A tyrosine on a helix, within reach of both CDR1 and CDR2 of a nanobody, marked the binding site on this target, an RsbT co-antagonist protein RsbRD N-terminal domain-containing protein from Chlorobiaceae. Every structure here was modeled, and every binding outcome is a prediction from those models, not a measurement.

Target sequence: MNREIVQLIREKRQIVLDQWKGYVLSLFPSAMKSATPIAQAIEHGLGDVLDSFETTPEKRTAALSGVIRILAVQSFSPSKSMSVFFALRSILREIGGSGKRQIKQKHWDEFQTSMEQLTLEAFDSYMVHREKIYQLKVDESLRQSFMTRRGTRA

Starting nanobody: EVQLVESGGGLVQPGGSLRLSCAASGFPDFAYLVIGWVRRAPGKGEELVAYIYVRTGKTDYADSVKGRFTISADISKNTAYLQMNSLRVEDTAVYYCAKLLSWSGLEFDHWGQGTLVTVSS

Here is the predicted structure of the unmutated complex.
């Protein structure tokens, strides 16, 4: 991740986190209050992703998986889940453009590339978690069908 | 330069309808904005009437306007709308379009110039 953008995140961490959390909570079909356990888990996970940009790729992958696991169990579309990372890009561009901080275009271009890679990693993680959920539903459906059937001859 | 420009205000009779528009320009990505409508009636403070997360379509309304007002957005036109139906004299105010920074704190970082709505016989 570009060092100028990491510095922006460090300086404006709470504002970034609040806006990013607000966007994620807006994906839920009903009102989601910030004090609920799921909203707190989302906030912690998003914070971990923000903090992971200064760390190793392994720690970033772990932080990303924590958030994606929460999103993958929801009923909204995969594209809504992936839009979370496009929202972060937009939030940072606005915050970085509104102050006296001058971030050169080459740093935004590097950041854009990093965000594209992050979104692709998020999509891979999302599909892994989604497939696990689907397999659990198939297993439960088969177990229910077996429990209700009679007269199979072995 | 980022701008929010309101239009569509005017004089209307009680029970009438108006549609306000908020044209946004200069923002990096309109789809990821949170746009709200705030009104100020004479002698009263500001009231957040409605807001929308443009990309997700999530909305909320003040109790005073629920069921009568509808906020919407058109990403292709970079414009948010406030459809106001069943208007009442107490809806008379200057209406501002604003970019919401935090919905929990009612924080705004950009405002339009306002458009006057007058509801009277």
């Amino acid at each position: 991740m570009n060092r100028e953008i990491v510095q922006l995140i460090r300086e404006k961490r709470q504002i970034v986190l609040d806006q990013w959390k607000g966007y994620v909570l807006s994906l839920f079909p009903s009102a989601m209050k910030s004090a609920t356990p799921i909203a707190q888990a989302i906030e912690h996970g998003l914070g971990d992703v923000l903090d992971s940009f200064e760390t190793t790729p392994e720690k970033r992958t772990a932080a990303l998986s924590g958030v994606i696991r929460i999103l993958a169990v929801q009923s909204f579309s995969p594209s809504k889940s992936m839009s979370v990372f496009f929202a972060l890009r937009s939030i940072l561009r606005e915050i970085g453009g509104s102050g006296k901080r001058q971030i050169k275009q080459k740093h935004w271009d590097e950041f854009q590339t990093s965000m594209e890679q992050l979104t692709l990693e998020a999509f891979d993680s999302y599909m892994v978690h989604r497939e696990k959920i689907y397999q659990l539903k198939v297993d439960e459906s088969l177990r229910q069908s077996f429990m209700t059937r009679r007269g199979t001859r072995a | 330069e980022v701008q929010l420009v309101e239009s569509g205000g005017g004089l209307v009779q009680p029970g009438g309808s108006l549609r306000l528009s908020c044209a946004a320009s200069g923002f990096p990505d309109f789809a990821y904005l949170v746009i709200g409508w705030v009104r100020r009636a004479p002698g009263k403070g500001e009231e957040l009437v409605a807001y929308i997360y443009v990309r997700t379509g999530k909305t909320d309304y003040a109790d005073s306007v629920k069921g009568r007002f509808t906020i919407s957005a058109d990403i292709s036109k970079n414009t948010a709308y406030l459809q106001m139906n069943s208007l009442r004299v107490e809806d008379t105010a200057v209406y501002y379009c604003a970019k919401l920074l935090s919905w929990s704190g009612l924080e705004f970082d950009h405002w339009g110039q306002g458009t006057l709505v007058t509801v009277s016989s």

At the start, binder Y32 lay against target Y23, F86, A87 and S90. CDR2 followed the target from G22 to F28, and binder K99 formed a salt bridge with target E94. Each variant was built on and compared with the template, meaning the best design so far.

## Variant 1: Y32F

Y32F removed the hydroxyl from the CDR1 tyrosine resting on target Y23, F86, A87 and S90. In the predictions, the edit appeared to boost binding greatly, and this variant became the template.

F32 kept the same partners, while binder W103 shifted its packing from target G22 to D18, and binder R55 eased away from target Y23. Burying a hydroxyl in this largely nonpolar patch may have been costly, at least with these neighboring residues.

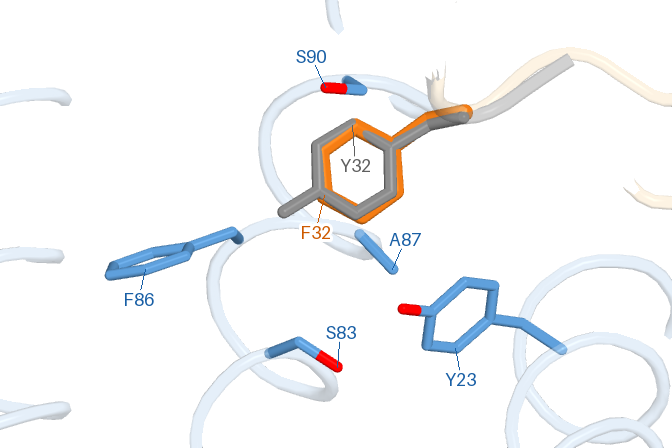
Y32F, with the old side chain in gray, the new one in orange, and target Y23, S83, F86, A87 and S90 in blue. Only one of the repeated predictions is pictured each time, with dashes for its possible hydrogen bonds; the discussion ignores those that don't recur across predictions.

## Variant 2: F32Y, Y53W, R55N

F32Y restored the hydroxyl at that patch. In CDR2, Y53W enlarged a ring that touched target G22, Y23 and S26 and hydrogen-bonded to the G22 backbone, and R55N shortened an arginine grazing target Y23 and S83. Predicted binding was much weaker than the template's. The binder could not be placed reliably, and no single edit could be blamed.

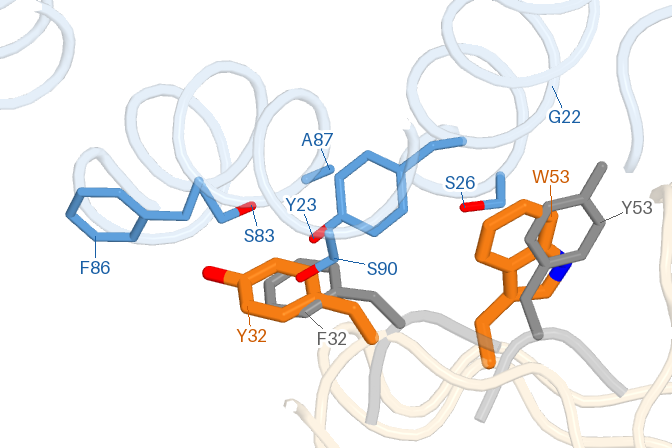
Y53W and F32Y beside target G22, Y23, S26, F86 and S90.

## Variant 3: F27L

F27L replaced a CDR1 ring that only brushed target E94. This binder was expected to bind far less avidly than the template. L27 made no lasting target contact, and binder W103 stopped packing against target D18. The phenylalanine may have mattered by supporting the shape of CDR1.

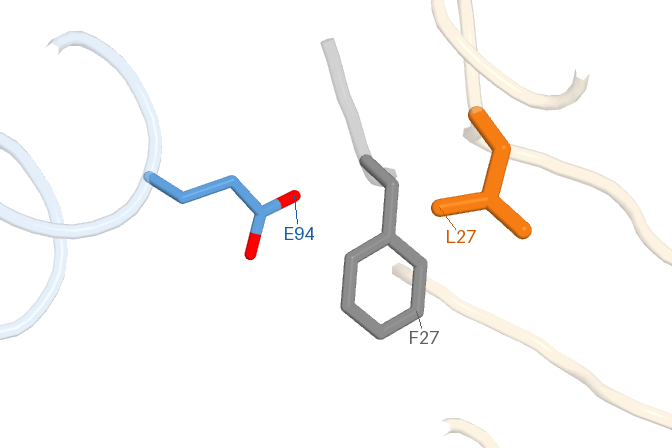
F27L near target E94.

## Variant 4: R55N

R55N alone shortened the arginine at the edge of target Y23 and S83. In the models, it appeared to compromise binding severely, leaving no dependable pose. The arginine's faint contacts did not explain this, but the edit could have been enough to account for variant 2.

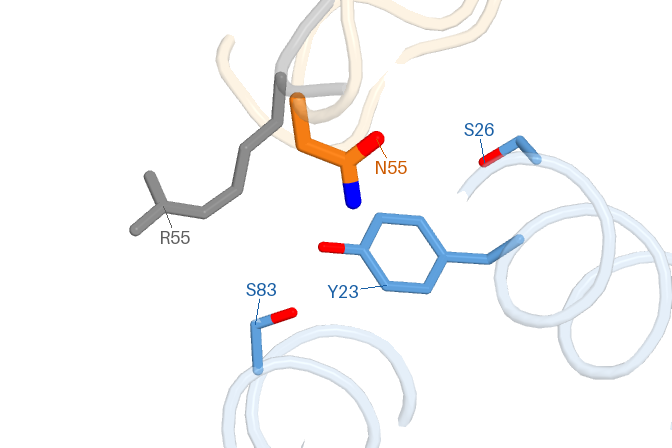
R55N overlaid on the template's pose, with target Y23, S26 and S83.

## Variant 5: L101K

L101K put a charge on a CDR3 residue whose backbone hydrogen-bonded to target Q19. The computed call was greatly weakened binding, with no clear placement. Lysine could offer the same backbone bond, so the likelier cause was losing a nonpolar side chain near target I15.

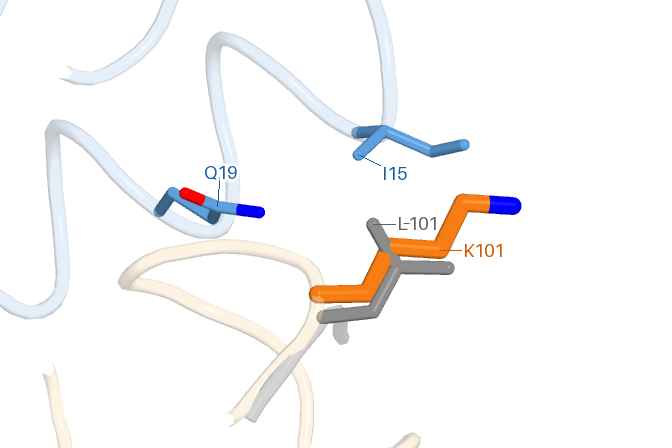
L101K overlaid on the template's pose, with target I15 and Q19.

## Variant 6: F32W

F32W enlarged the ring seated on target Y23, F86, A87 and S90. The resulting binder was predicted to bind much less avidly than the template, and its position was uncertain. An indole was probably too bulky for this patch.

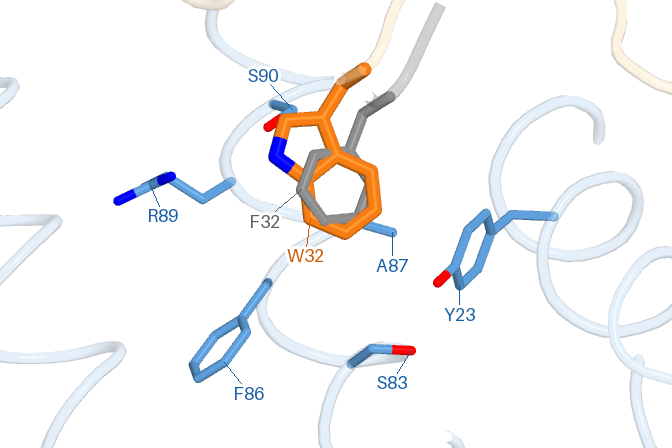
F32W among target Y23, F86, A87, R89 and S90.

## Variant 7: F32W, Y53F, S104N

F32W was repeated with Y53F, which removed the hydroxyl from the ring at target G22, and S104N, at a CDR3 serine skimming target D18. Together they appeared to impair modeled binding badly. No trustworthy pose emerged, and the added edits evidently did not rescue F32W.

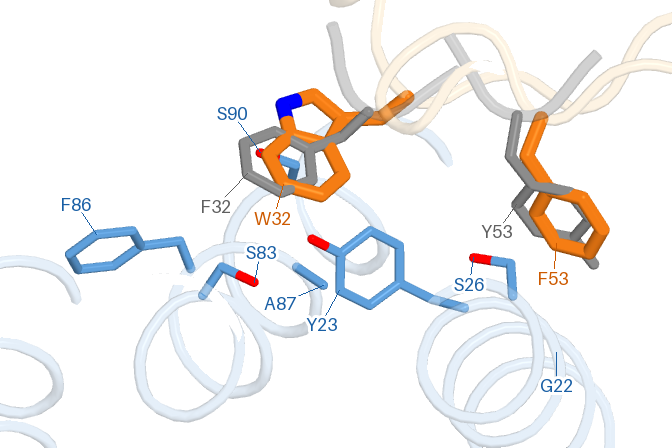
F32W and Y53F with target G22, Y23, S26, F86 and S90.

## Variant 8: T56M

T56M replaced a CDR2 threonine that sat against target Y23, S26 and L27 and hydrogen-bonded to S26. Predicted binding fell far below the template's, with no settled pose. Methionine is longer and lacks a hydroxyl, so it may have both crowded the helix and lost the bond.

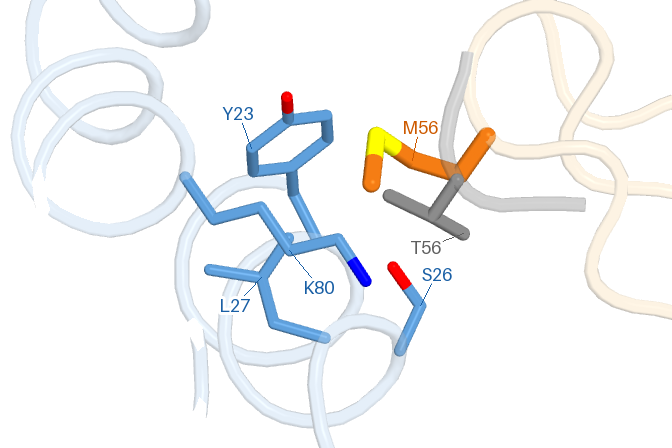
T56M with target Y23, S26, L27 and K80.

## Variant 9: Y53W, R55L, W103F

Y53W and R55L changed the CDR2 residues by target Y23, while W103F shrank a CDR3 residue that leaned on target D18 and hydrogen-bonded to it through its own backbone. This binder was expected to hold the target far less avidly. Without a reliable model of the complex, the cause stayed unresolved.

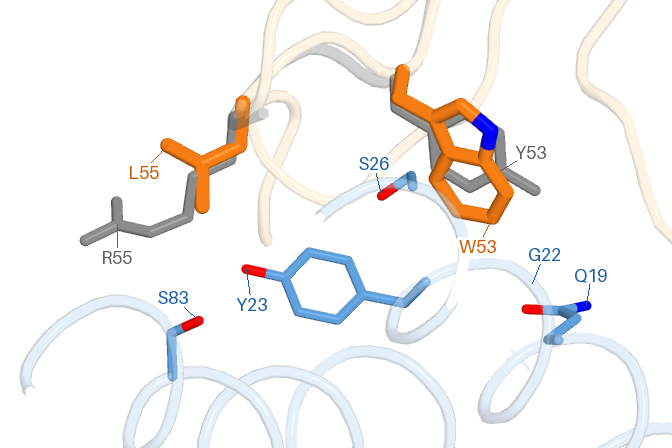
Y53W and R55L with target Q19, G22, Y23, S26 and S83.

## Variant 10: L33N

L33N swapped a CDR1 leucine lying against target E94 for a polar amide. By prediction, it appeared to compromise binding heavily, and the binder found no clear seat. The leucine may have shielded the salt bridge between binder K99 and target E94, or steadied its own loop.

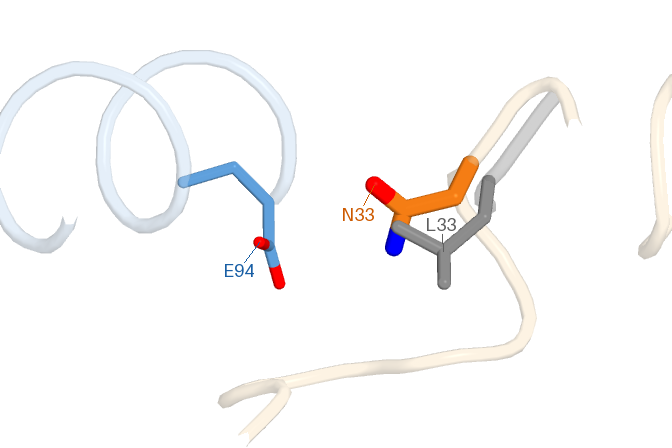
L33N beside target E94.

## Variant 11: K58N

K58N shortened a CDR2 lysine that touched target S26 and hydrogen-bonded to the target S30 backbone. Computed binding was about unchanged, and the edit was not kept. N58 still touched S26 and bonded to that residue's backbone instead, probably a fair exchange. Binder W103 lost its packing on target D18, suggesting that contact was dispensable.

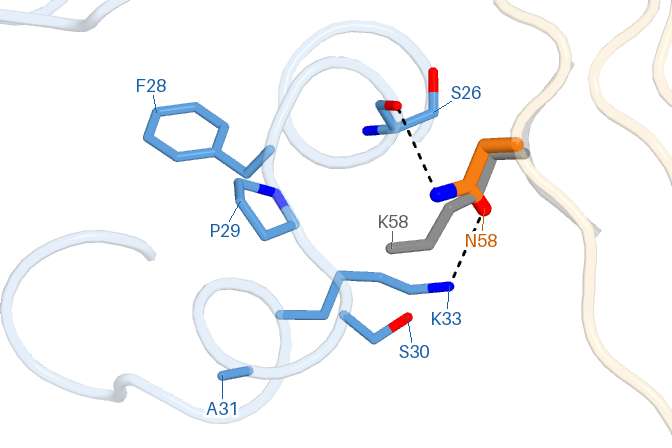
K58N with target S26, F28, P29 and S30.

## Variant 12: F32Y, R55T, K58N

F32Y returned the hydroxyl near target F86, R55T replaced the arginine skirting target Y23 and S83, and K58N removed the lysine reaching target S30. This binder was predicted to bind much less avidly than the template.

Y32 kept its partners, T55 grazed target Y23, and N58 touched target S26 without a hydrogen bond. Binder T56 lost its packing on S26, although binder S102 gained a bond to target D18. Since K58N alone was neutral, F32Y and R55T were the likelier causes.

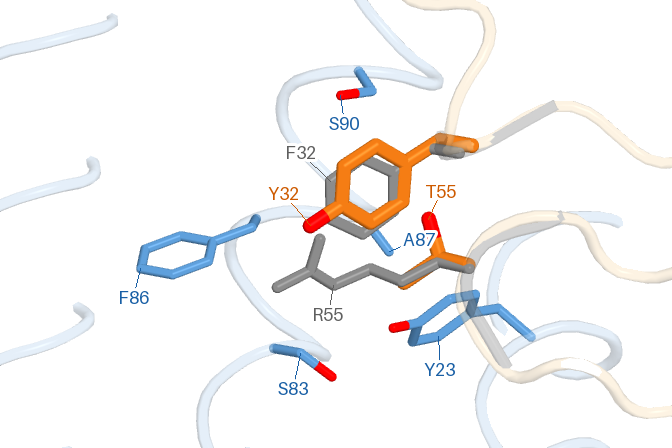
F32Y and R55T with target Y23, S83, F86, A87 and S90.

## Variant 13: R55Y

R55Y placed a ring where arginine lightly met target Y23 and S83. The edit appeared roughly neutral for predicted binding and was not carried forward. Y55 rested on S83, while binder D29 lost a hydrogen bond to target S90 and binder W103 its packing on target D18. Set beside R55N, this suggested that size mattered more than charge here.

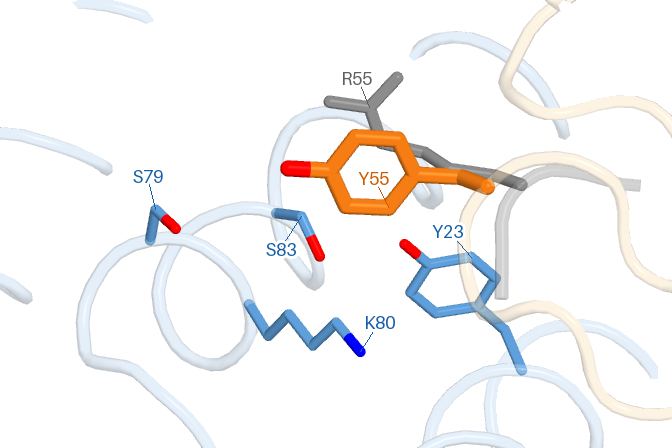
R55Y with target Y23, S79, K80 and S83.

## Variant 14: P28K, Y53T, L101H

P28K replaced a CDR1 proline against target E94, Y53T removed the ring over target G22, Y23 and S26, and L101H changed the leucine at target Q19. The predicted call was sharply weakened binding, with no credible pose. Each edit could have cost packing, but their effects were not separable.

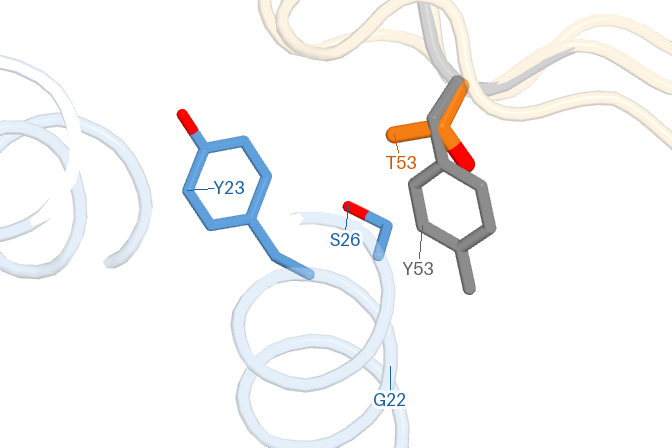
Y53T overlaid on the template's pose, with target G22, Y23 and S26.

## Variant 15: P28Q, F32L, L101S

P28Q and L101S put polar side chains at the contacts with target E94 and Q19, and F32L removed the ring by target Y23 and F86. Far less avid binding was expected, and the complex could not be modeled with confidence. Lost nonpolar surface was a plausible shared cause.

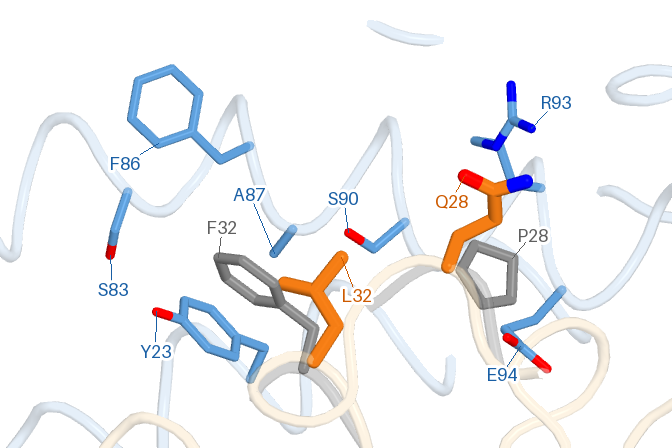
F32L and P28Q overlaid on the template's pose, with target Y23, F86, S90, R93 and E94.

## Variant 16: F32Y, Y53W, G105K

F32Y and Y53W again changed the rings flanking target Y23, now with G105K at a CDR3 glycine that had no stable target contact. In the predictions, the combination appeared to boost binding greatly, and it became the template.

Y32 held the same patch. W53 gave up the hydrogen bond to target G22 but kept its packing and reached target M32. Binder R55 settled on target Y23, binder W103 met target G22, and the backbone of binder S104 bonded to target D18. K105 made no persistent contact, so any contribution was probably indirect, perhaps through the shape of CDR3. Variant 2 had the same ring edits, so keeping R55, adding K105, or both made the difference.

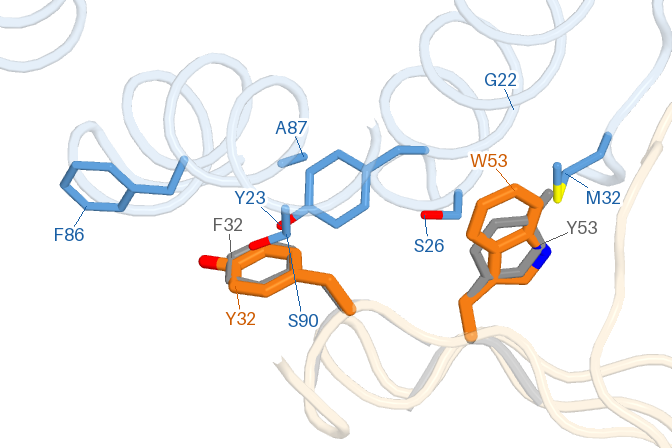
F32Y and Y53W with target G22, Y23, S26, M32, F86 and S90.

## The final design

Variant 16 was the best overall, predicted to bind far better than the start. Because position 32 returned to tyrosine, its net edits were Y53W and G105K.

Final sequence: EVQLVESGGGLVQPGGSLRLSCAASGFPDFAYLVIGWVRRAPGKGEELVAYIWVRTGKTDYADSVKGRFTISADISKNTAYLQMNSLRVEDTAVYYCAKLLSWSKLEFDHWGQGTLVTVSS

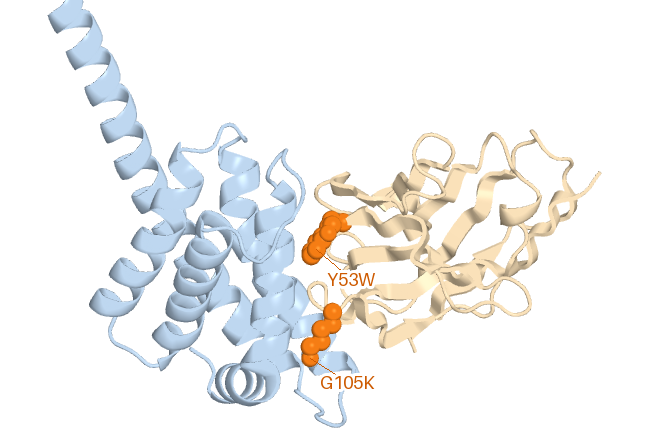
The final complex, with the target in pale blue, the binder in pale orange, and the Y53W and G105K side chains as orange spheres.

## What the target wants

The predictions favored a single aromatic ring at binder position 32, against target Y23, F86, A87 and S90. Phenylalanine did better in the starting background, and it was never tried alongside the final W53 and K105. In CDR2 they favored an aromatic at 53, a large residue at 55, threonine at 56, and a hydrogen-bond donor at 58 able to reach the target backbone.

In the best model, binder P28 and K99 engaged target E94, L101 covered target I15, and W103 lay across target G22, L25, M32 and S34, while the CDR3 backbone bonded to target D18.

The predictions disfavored tryptophan at binder position 32, asparagine at 33 or 55, methionine at 56, lysine at 101 and leucine at 27. They also argued against treating lightly contacting residues, such as binder F27 and R55, as free to change.